An asparagine ends the chain of the YokE-like PH domain-containing protein from Listeria, and a nanobody meets it there, beside an exposed strand. All structures and outcomes here are computed, so "better" and "worse" reflect predictions rather than measured affinities.

Target: MVLKLEDITAYINSIGYSSNKECIILGTAMPTGFSYALFGAVSVLDLKYNVLQLNDSGIIIIPISSTSGKIIEGEYIVIPKEEVTDIKFSKGMLGYTLEVVTSKGNLKFKVRKKMLGANWHSANLENILKN

Starting nanobody: QVQLQESGGGLVQAGSSLRLACAATGSFPTINNNGWYRQAPGKQRGMVAIISDTGRTTYADSVKGRFTISRDNAKNTVYLQMNSLKPEDTATYYCHASTKRPQKDGVTFRFYWGQGTQVTVSS

Predicted structure:
């Protein structure tokens, strides 16, 4: 399965948001990092891969189907820029723990250094960490 | 840690120019990006202009060619020069800063906002 940046950016634009190919990475939502009350049914997305765009408009989270390996349309979360207080990357064994601190609660993701089927992921992660 | 103070807003006629300033104060800031955002009533806050620590700039399409972001590192101040103002530029303008703090095997980005300054452009 190959997940193309063009498909991701086209979808982000179609839901009314600006896209930036260099600001897109993948992550697995960690169970202890989600708050059901903040994001409705987000708790049902535990341990699923998600597309994460971290740009000037805020954070867009798009779940990925475990069956098809493609984005799941119609189920996205947008966190406006002004609600984000901190973005923290903590290095682990095979990648990073990404914590997004918001005024409404914290989200955590496991972000690996390499992702099969998404050859753009590693370069984008490196750019985000350097900038 | 970082406090941002905007100045330079006001009421002007269409076609006029206005210069916003944002002074950063506080203990030992490591600002890596500065920006200006704006919010009109009933709309979401949107990016207007960003300047990186290397001097690279990004602008919203609606302001390209009319607005210029700049930074005076000696004064820890970022500016927004707004030329050829239009009524649709009417909004509260917010100064934004991000800091990048290296940690043991990681990095933290933290975001700061000013209180906002009103810009009103009459026809």
């Amino acid at each position: 399965m190959v997940l193309k940046l063009e498909d991701i950016t086209a979808y982000i634009n179609s839901i009314g948001y600006s896209s930036n190919k260099e600001c897109i990475i993948l992550g697995t939502a960690m169970p202890t990092g989600f708050s059901y009350a903040l994001f409705g049914a987000v708790s049902v997305l535990d341990l699923k891969y998600n597309v994460l765009q971290l740009n000037d408009s805020g954070i867009i989270i798009i779940p990925i189907s475990s069956t098809s390996g493609k984005i799941i349309e119609g189920e996205y979360i947008v966190i406006p820029k002004e609600e984000v207080t901190d973005i923290k990357f903590s290095k682990g064994m095979l990648g990073y723990t990404l914590e997004v601190v918001t005024s409404k609660g914290n989200l955590k993701f496991k972000v690996r250094k390499k992702m099969l089927g998404a050859n753009w992921h590693s370069a984008n992660l490196e750019n985000i960490l350097k900038n | 840690q970082v406090q941002l103070q905007e100045s330079g807003g006001g009421l002007v006629q269409a076609g006029s120019s206005l210069r916003l300033a944002c002074a950063a104060t506080g203990s030992f800031p490591t600002i890596n990006n500065n920006g200006w955002y704006r919010q009109a009533p009933g709309k979401q806050r949107g990016m207007v202009a960003i300047i990186s620590d290397t001097g690279r700039t990004t602008y919203a399409d609606s302001v390209k060619g009319r607005f210029t972001i700049s930074r005076d590192n000696a004064k820890n101040t970022v500016y927004l020069q707004m030329n050829s103002l239009k009524p649709e530029d009417t909004a509260t303008y917010y100064c934004h800063a991000s800091t990048k703090r290296p940690q043991k095997d990681g990095v933290t980005f933290r975001f700061y906002w000013g209180q906002g300054t009103q810009v009103t452009v009459s026809s």

Numbering runs sequentially along each chain, without an antibody scheme. The target's site comprises the strand Thr85–Lys91, helical Lys81, Glu82 and Ile128–Lys130, and loop residues Asp56, Val84 and Asn131. All other residues named are the binder's.

At the start, the binder's CDR3 pairs with that strand through the backbones of Asp105, Val107, Phe109 and Phe111. Asn32 and Lys100 reach the target's end, while framework residues meet Asp56, Lys81 and Glu82. Each design is made from, and compared with, the best so far, called the parent.

## Design 1

Is predicted binding worse or better with K100R+R101Q+F109L?

Result: Worse. The binder's Phe109 lies against the target's Ile87, Phe89 and Asn131; leucine keeps only the backbone bond to Ile87. Arg100 still bonds to the target's final residues, and position 101 makes no lasting contact either way. Phe111 also leaves Lys81. The lost ring is a plausible cause, though not isolated.

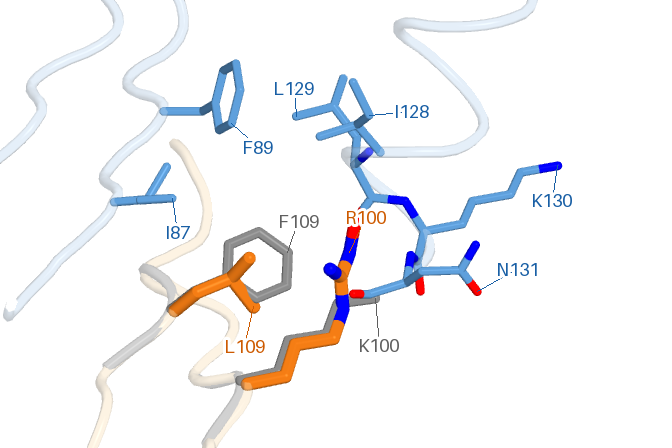
F109L and K100R near the target's Ile87, Phe89 and Ile128–Asn131, with old side chains gray, new ones orange and target residues blue. Throughout, dashed lines are the polar contacts of just the one model drawn; the description keeps to bonds found in a majority of the models.

## Design 2

How does K100R+K104E compare with the parent in predicted affinity?

Result: It outperforms the parent, and both edits carry forward. Like lysine, Arg100 hydrogen-bonds to the backbone of the target's Leu129 and Lys130, although it loses contact with Asn131. Neither Lys104 nor Glu104 engages the target steadily. An acid may suit this lysine-rich surface, but the contacts do not explain the gain.

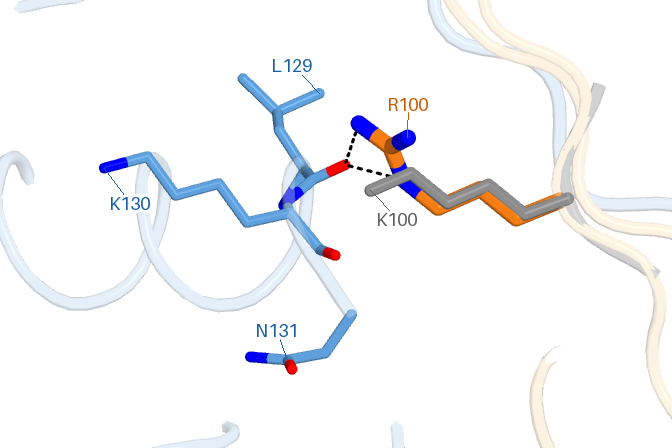
K100R beside the target's Leu129, Lys130 and Asn131.

## Design 3

Is N33L+R100S+R110L expected to be harmful or helpful?

Result: Very harmful, apparently, and no reliable bound arrangement emerges. In the parent, Asn33 only grazes the target's Asn131, but Arg100 bonds to the helix end and Arg110 forms a salt bridge with Asp86. Serine is short and leucine uncharged, so losing both arginines probably removes important anchors.

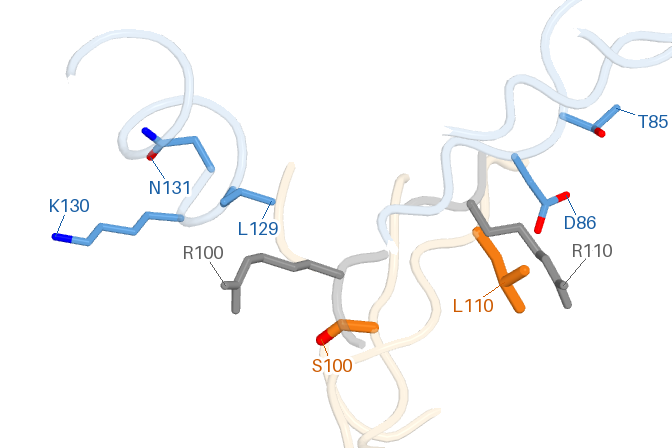
R100S and R110L, laid onto the parent's pose, with the target's Thr85, Asp86 and Leu129–Asn131.

## Design 4

Does I50V+F109Y bring any predicted benefit?

Result: None; it is a liability. In CDR2, the shorter Val50 loses isoleucine's contact with the target's Asp56. Tyr109 gains hydrogen bonds to the backbone of Ile128 and Leu129 but gives up packing against Ile87, Phe89 and Leu129. The binder's His96 newly touches Lys81. Either edit could be responsible.

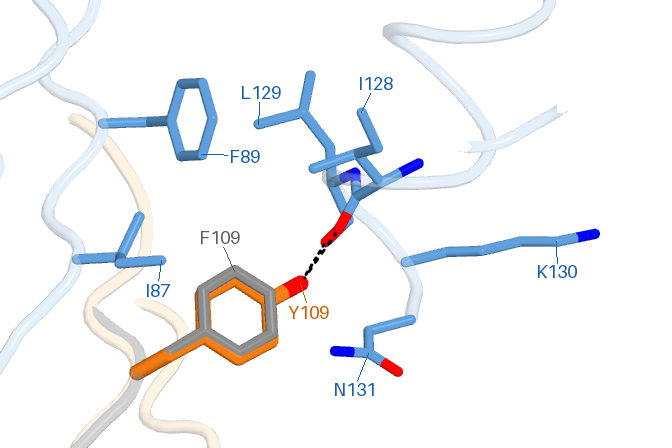
F109Y among the target's Ile87, Phe89 and Ile128–Asn131.

## Design 5

Does N32Y+R100H+R110Q do anything to modelled binding?

Result: Yes, it weakens it greatly. Tyr32 in CDR1 rests against the target's Asn131 without asparagine's hydrogen bond. His100 keeps the bond to Leu129 but not to Lys130, and Gln110 reduces the Asp86 salt bridge to a neutral hydrogen bond. Ile50 and Phe111 also lose contacts. Polar stand-ins seem insufficient for the arginines, though Tyr32 may share the blame.

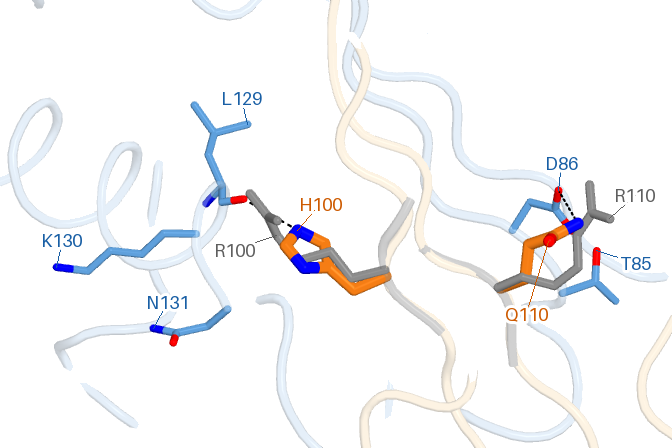
R100H and R110Q with the target's Thr85, Asp86 and Leu129–Asn131.

## Design 6

Is N32Q+G106I+F109W a gain or a loss for predicted binding?

Result: Seemingly a large loss. Trp109 adds contact with the target's Ile128 and a hydrogen bond to Asn131, and Ile106 reaches Lys88 and Ser90, where glycine hardly touches the strand. However, Gln32 loses the bond to Asn131, Tyr37 and Ile50 lose their links to Asp56, and Val107 leaves Phe89. The added bulk may unseat the binder.

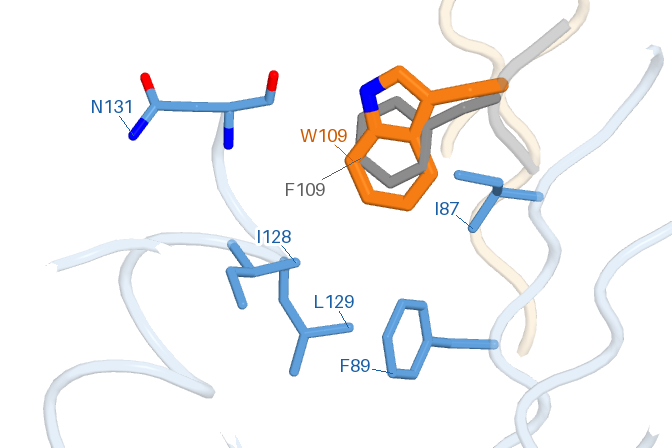
F109W against the target's Ile87, Phe89, Ile128, Leu129 and Asn131.

## Design 7

Is predicted binding worse or better with S98Q+Q103T+G106S?

Result: Better, and all three join the parent. Gln98 in CDR3 hydrogen-bonds to the backbone of the target's Asn131, which serine does not engage. Position 103 stays clear, Ser106 only skims the strand, and Val107 shifts from Phe89 to Leu129. Glutamine's reach is an appealing explanation, but it is not tested alone.

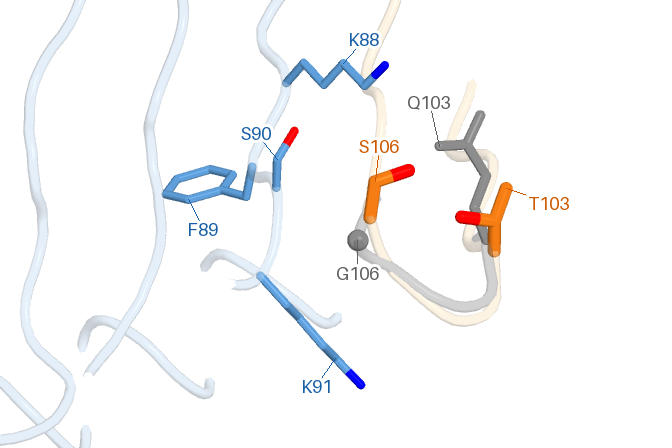
G106S and Q103T near the target's Lys88–Lys91.

## Design 8

How does the predicted affinity of R100D+S106Q+F109H compare with the parent's?

Result: It falls far short. Asp100 loses arginine's hold on the target's Leu129 and Lys130; an acid is a poor partner for the carbonyls at a helix end. The smaller, polar His109 keeps Ile87 but loses Phe89, Leu129 and Asn131. Val107 also leaves Leu129. Gln106's new hydrogen bond to Ser90 evidently cannot compensate.

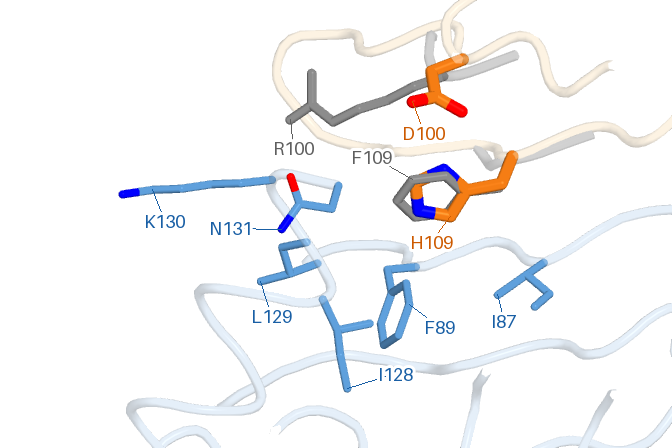
F109H and R100D with the target's Ile87, Phe89 and Ile128–Asn131.

## Design 9

Is E104P+S106T harmful or helpful in the prediction?

Result: Neither, apparently, so the parent stays. Glu104 by now bonds to the target's Lys91 through its own backbone, and proline preserves that link, suggesting that the acid is dispensable. Thr106 sits more firmly against Lys88 and Ser90 than serine, without evident reward.

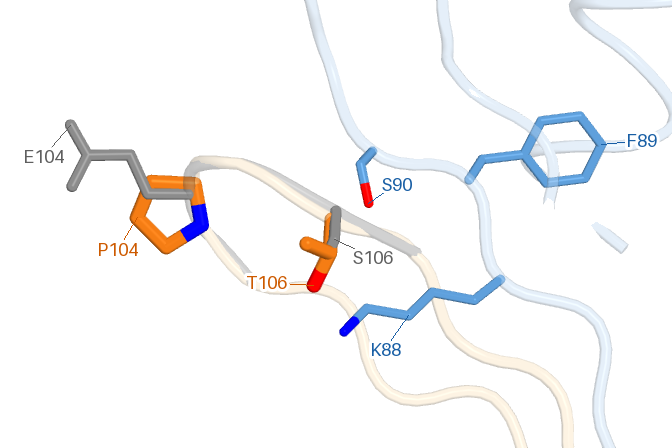
S106T and E104P beside the target's Lys88, Phe89 and Ser90.

## Design 10

Is any binding benefit expected from N33V+S106E+F109Y?

Result: No benefit, no harm. Val33 drops a faint contact with the target's Asn131, while Glu106 meets Lys88 and hydrogen-bonds to Ser90. Tyr109 again bonds to Ile128 and Leu129, this time retaining its packing with Ile87 and Phe89. Gln98 loses its bond. Tyrosine therefore seems tolerable when its ring stays seated.

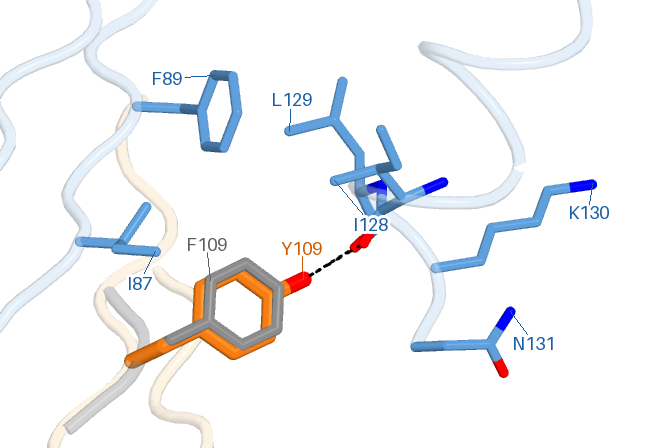
F109Y with the target's Ile87, Phe89 and Ile128–Asn131.

## Design 11

Does F109L+R110G change predicted binding at all?

Result: Yes, it weakens it sharply. Leu109 again keeps only its backbone bond to the target's Ile87, and Gly110 has no side chain to pair with Asp86. Tyr37 and Met47 lose Asp56, and Gln98 loses Asn131. Stripping these neighbouring side chains appears to loosen the wider interface.

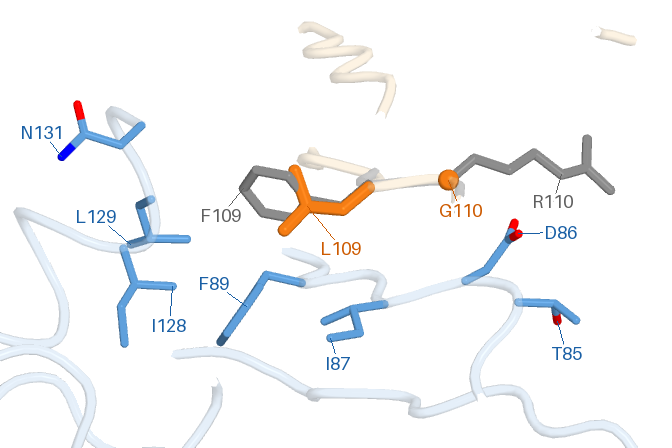
F109L and R110G with the target's Thr85–Ile87, Phe89, Ile128, Leu129 and Asn131.

## Design 12

Is N33K+N34M+V107I a predicted gain or loss?

Result: Seemingly a gain, and this becomes the parent. Where asparagine merely brushes the target's Asn131, Lys33 lies against it and forms a salt bridge with Asp56. Met34 makes no lasting contact, and Ile107 keeps valine's contacts with Phe89 and Leu129. Tyr37 replaces Met47 in packing against Asp56. The new charge pair may contribute, but it is not isolated.

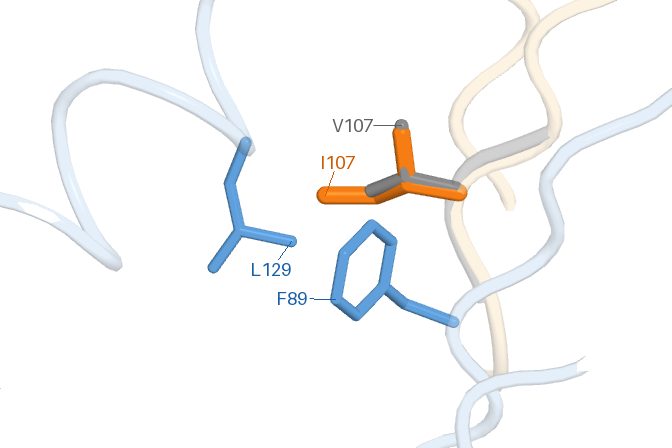
V107I beside the target's Phe89 and Leu129.

## Design 13

Is modelled binding worse or better with I50M+D105P+F111P?

Result: Worse. Phe111 covers the target's Lys81 and Val84–Ile87 and pairs with the backbone of Thr85. Proline, lacking an amide hydrogen, loses that pairing and touches only Thr85. Pro105 keeps its backbone bond to Lys91, and Met50 sits closer against Asp56, so the broken pairing at 111 is the likeliest cause.

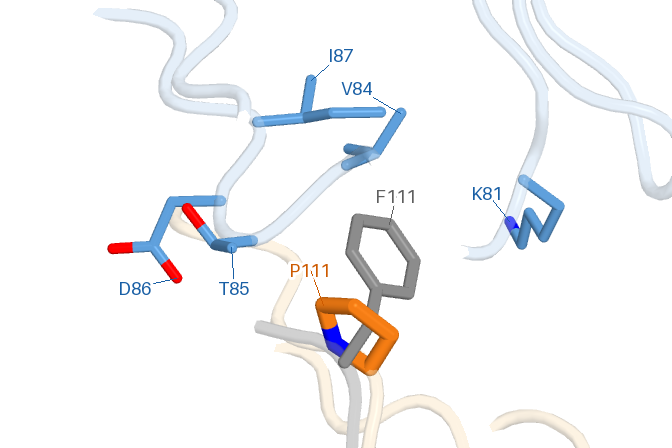
F111P with the target's Lys81 and Val84–Ile87.

## Design 14

How does I107Q+F109M compare with the parent in expected affinity?

Result: It falls short. Both residues keep their backbone pairing, but Gln107 trades nonpolar contact with the target's Leu129 for a hydrogen bond. Met109 retains Ile87 and Phe89 while losing Leu129 and Asn131. Arg100 bonds to Asn131 as Gln98 lets go. Leaving Leu129 without a hydrophobic partner plausibly accounts for the drop.

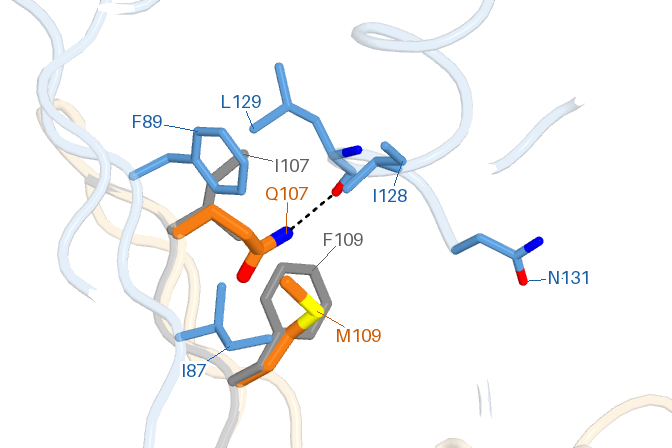
F109M and I107Q with the target's Ile87, Phe89, Ile128, Leu129 and Asn131.

## Design 15

Is Q98E+D105E+I107V predicted to harm or help?

Result: Neither, apparently. Glu98 loses the bond to the target's Asn131 and sits near the like-charged Asp56. Glu105 and Val107 preserve their predecessors' contacts, and Thr108 regains Lys88. The contacts do not explain why the repulsion goes unpunished, but neither Gln98 nor Ile107 looks essential.

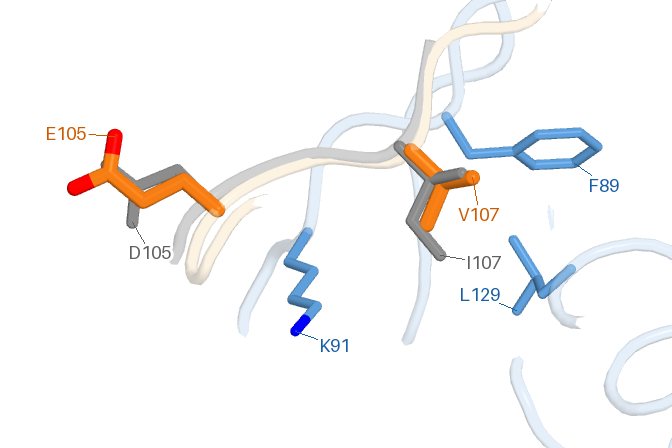
I107V and D105E near the target's Phe89, Lys91 and Leu129.

## Design 16

Does the prediction show any benefit from P29S+D105E+F111Q?

Result: No benefit, but no harm. Position 29 in CDR1 stays away from the target, and Glu105 keeps the backbone bond to Lys91. Gln111 loses Asp86 and Ile87, yet still touches Val84, pairs with Thr85 and adds a hydrogen bond to Lys81. This suggests that position 111 can do without a ring.

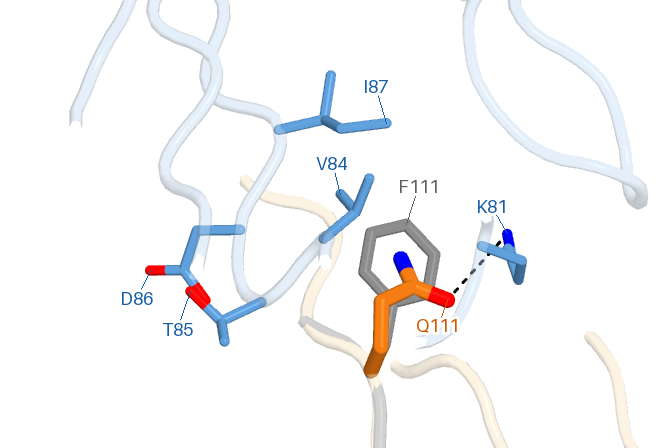
F111Q with the target's Lys81 and Val84–Ile87.

## Design 17

Does I50R+D105W+F111N do anything to predicted binding?

Result: Not really; it is neutral. Arg50 forms a salt bridge with the target's Asp56 while Lys33 loses its own, an exchange of partners. Trp105 keeps the backbone bond to Lys91. Asn111 gives up phenylalanine's packing but bonds to Val84 and retains the Thr85 pairing, again suggesting that the backbone matters most here.

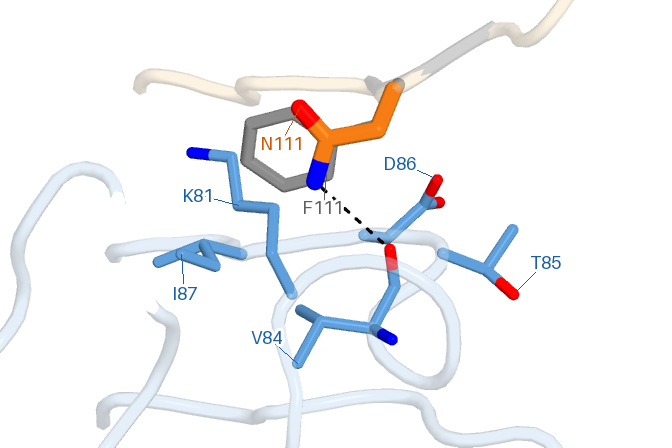
F111N with the target's Lys81 and Val84–Ile87.

## What the target wants

The best overall is design 12, which carries N33K+N34M+S98Q+K100R+Q103T+K104E+G106S+V107I. Its interface is modelled with confidence, and its predicted binding is far better than the start's.

Final nanobody: QVQLQESGGGLVQAGSSLRLACAATGSFPTINKMGWYRQAPGKQRGMVAIISDTGRTTYADSVKGRFTISRDNAKNTVYLQMNSLKPEDTATYYCHAQTRRPTEDSITFRFYWGQGTQVTVSS

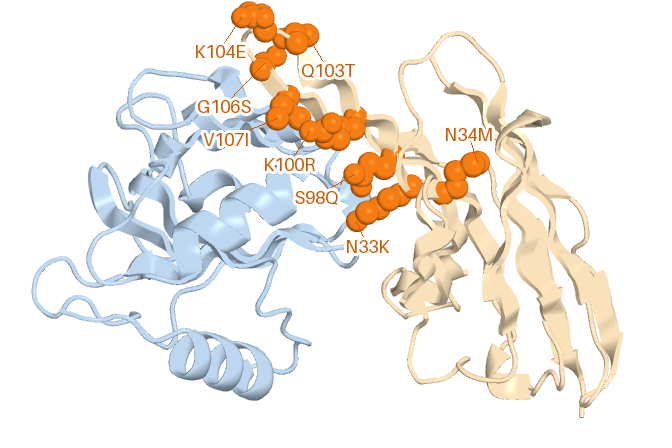
The final complex, with the target pale blue, the binder pale orange and side chains that differ from the start as orange spheres.

The predictions favor a CDR3 that pairs with the target's strand through binder positions 105, 107, 109 and 111. Along it, they favor valine or isoleucine at 107 against Leu129, phenylalanine or possibly tyrosine at 109 over Ile87 and Phe89, and arginine at 110 opposite Asp86. A long basic side chain at 100 suits the helix end, and one at 33 or 50 can pair with Asp56. Framework Tyr37, Arg45 and Trp113, never edited, cover Asp56, Lys81 and Glu82.

Positions 104 and 105 appear permissive, 106 accepts serine, threonine or glutamate, and 111 accepts glutamine or asparagine. Although edits always come in groups, the predictions argue against proline at 111, a polar residue at 107, leucine, methionine, histidine or tryptophan at 109, enlarging Asn32, and above all losing the positive charge at 100 or 110.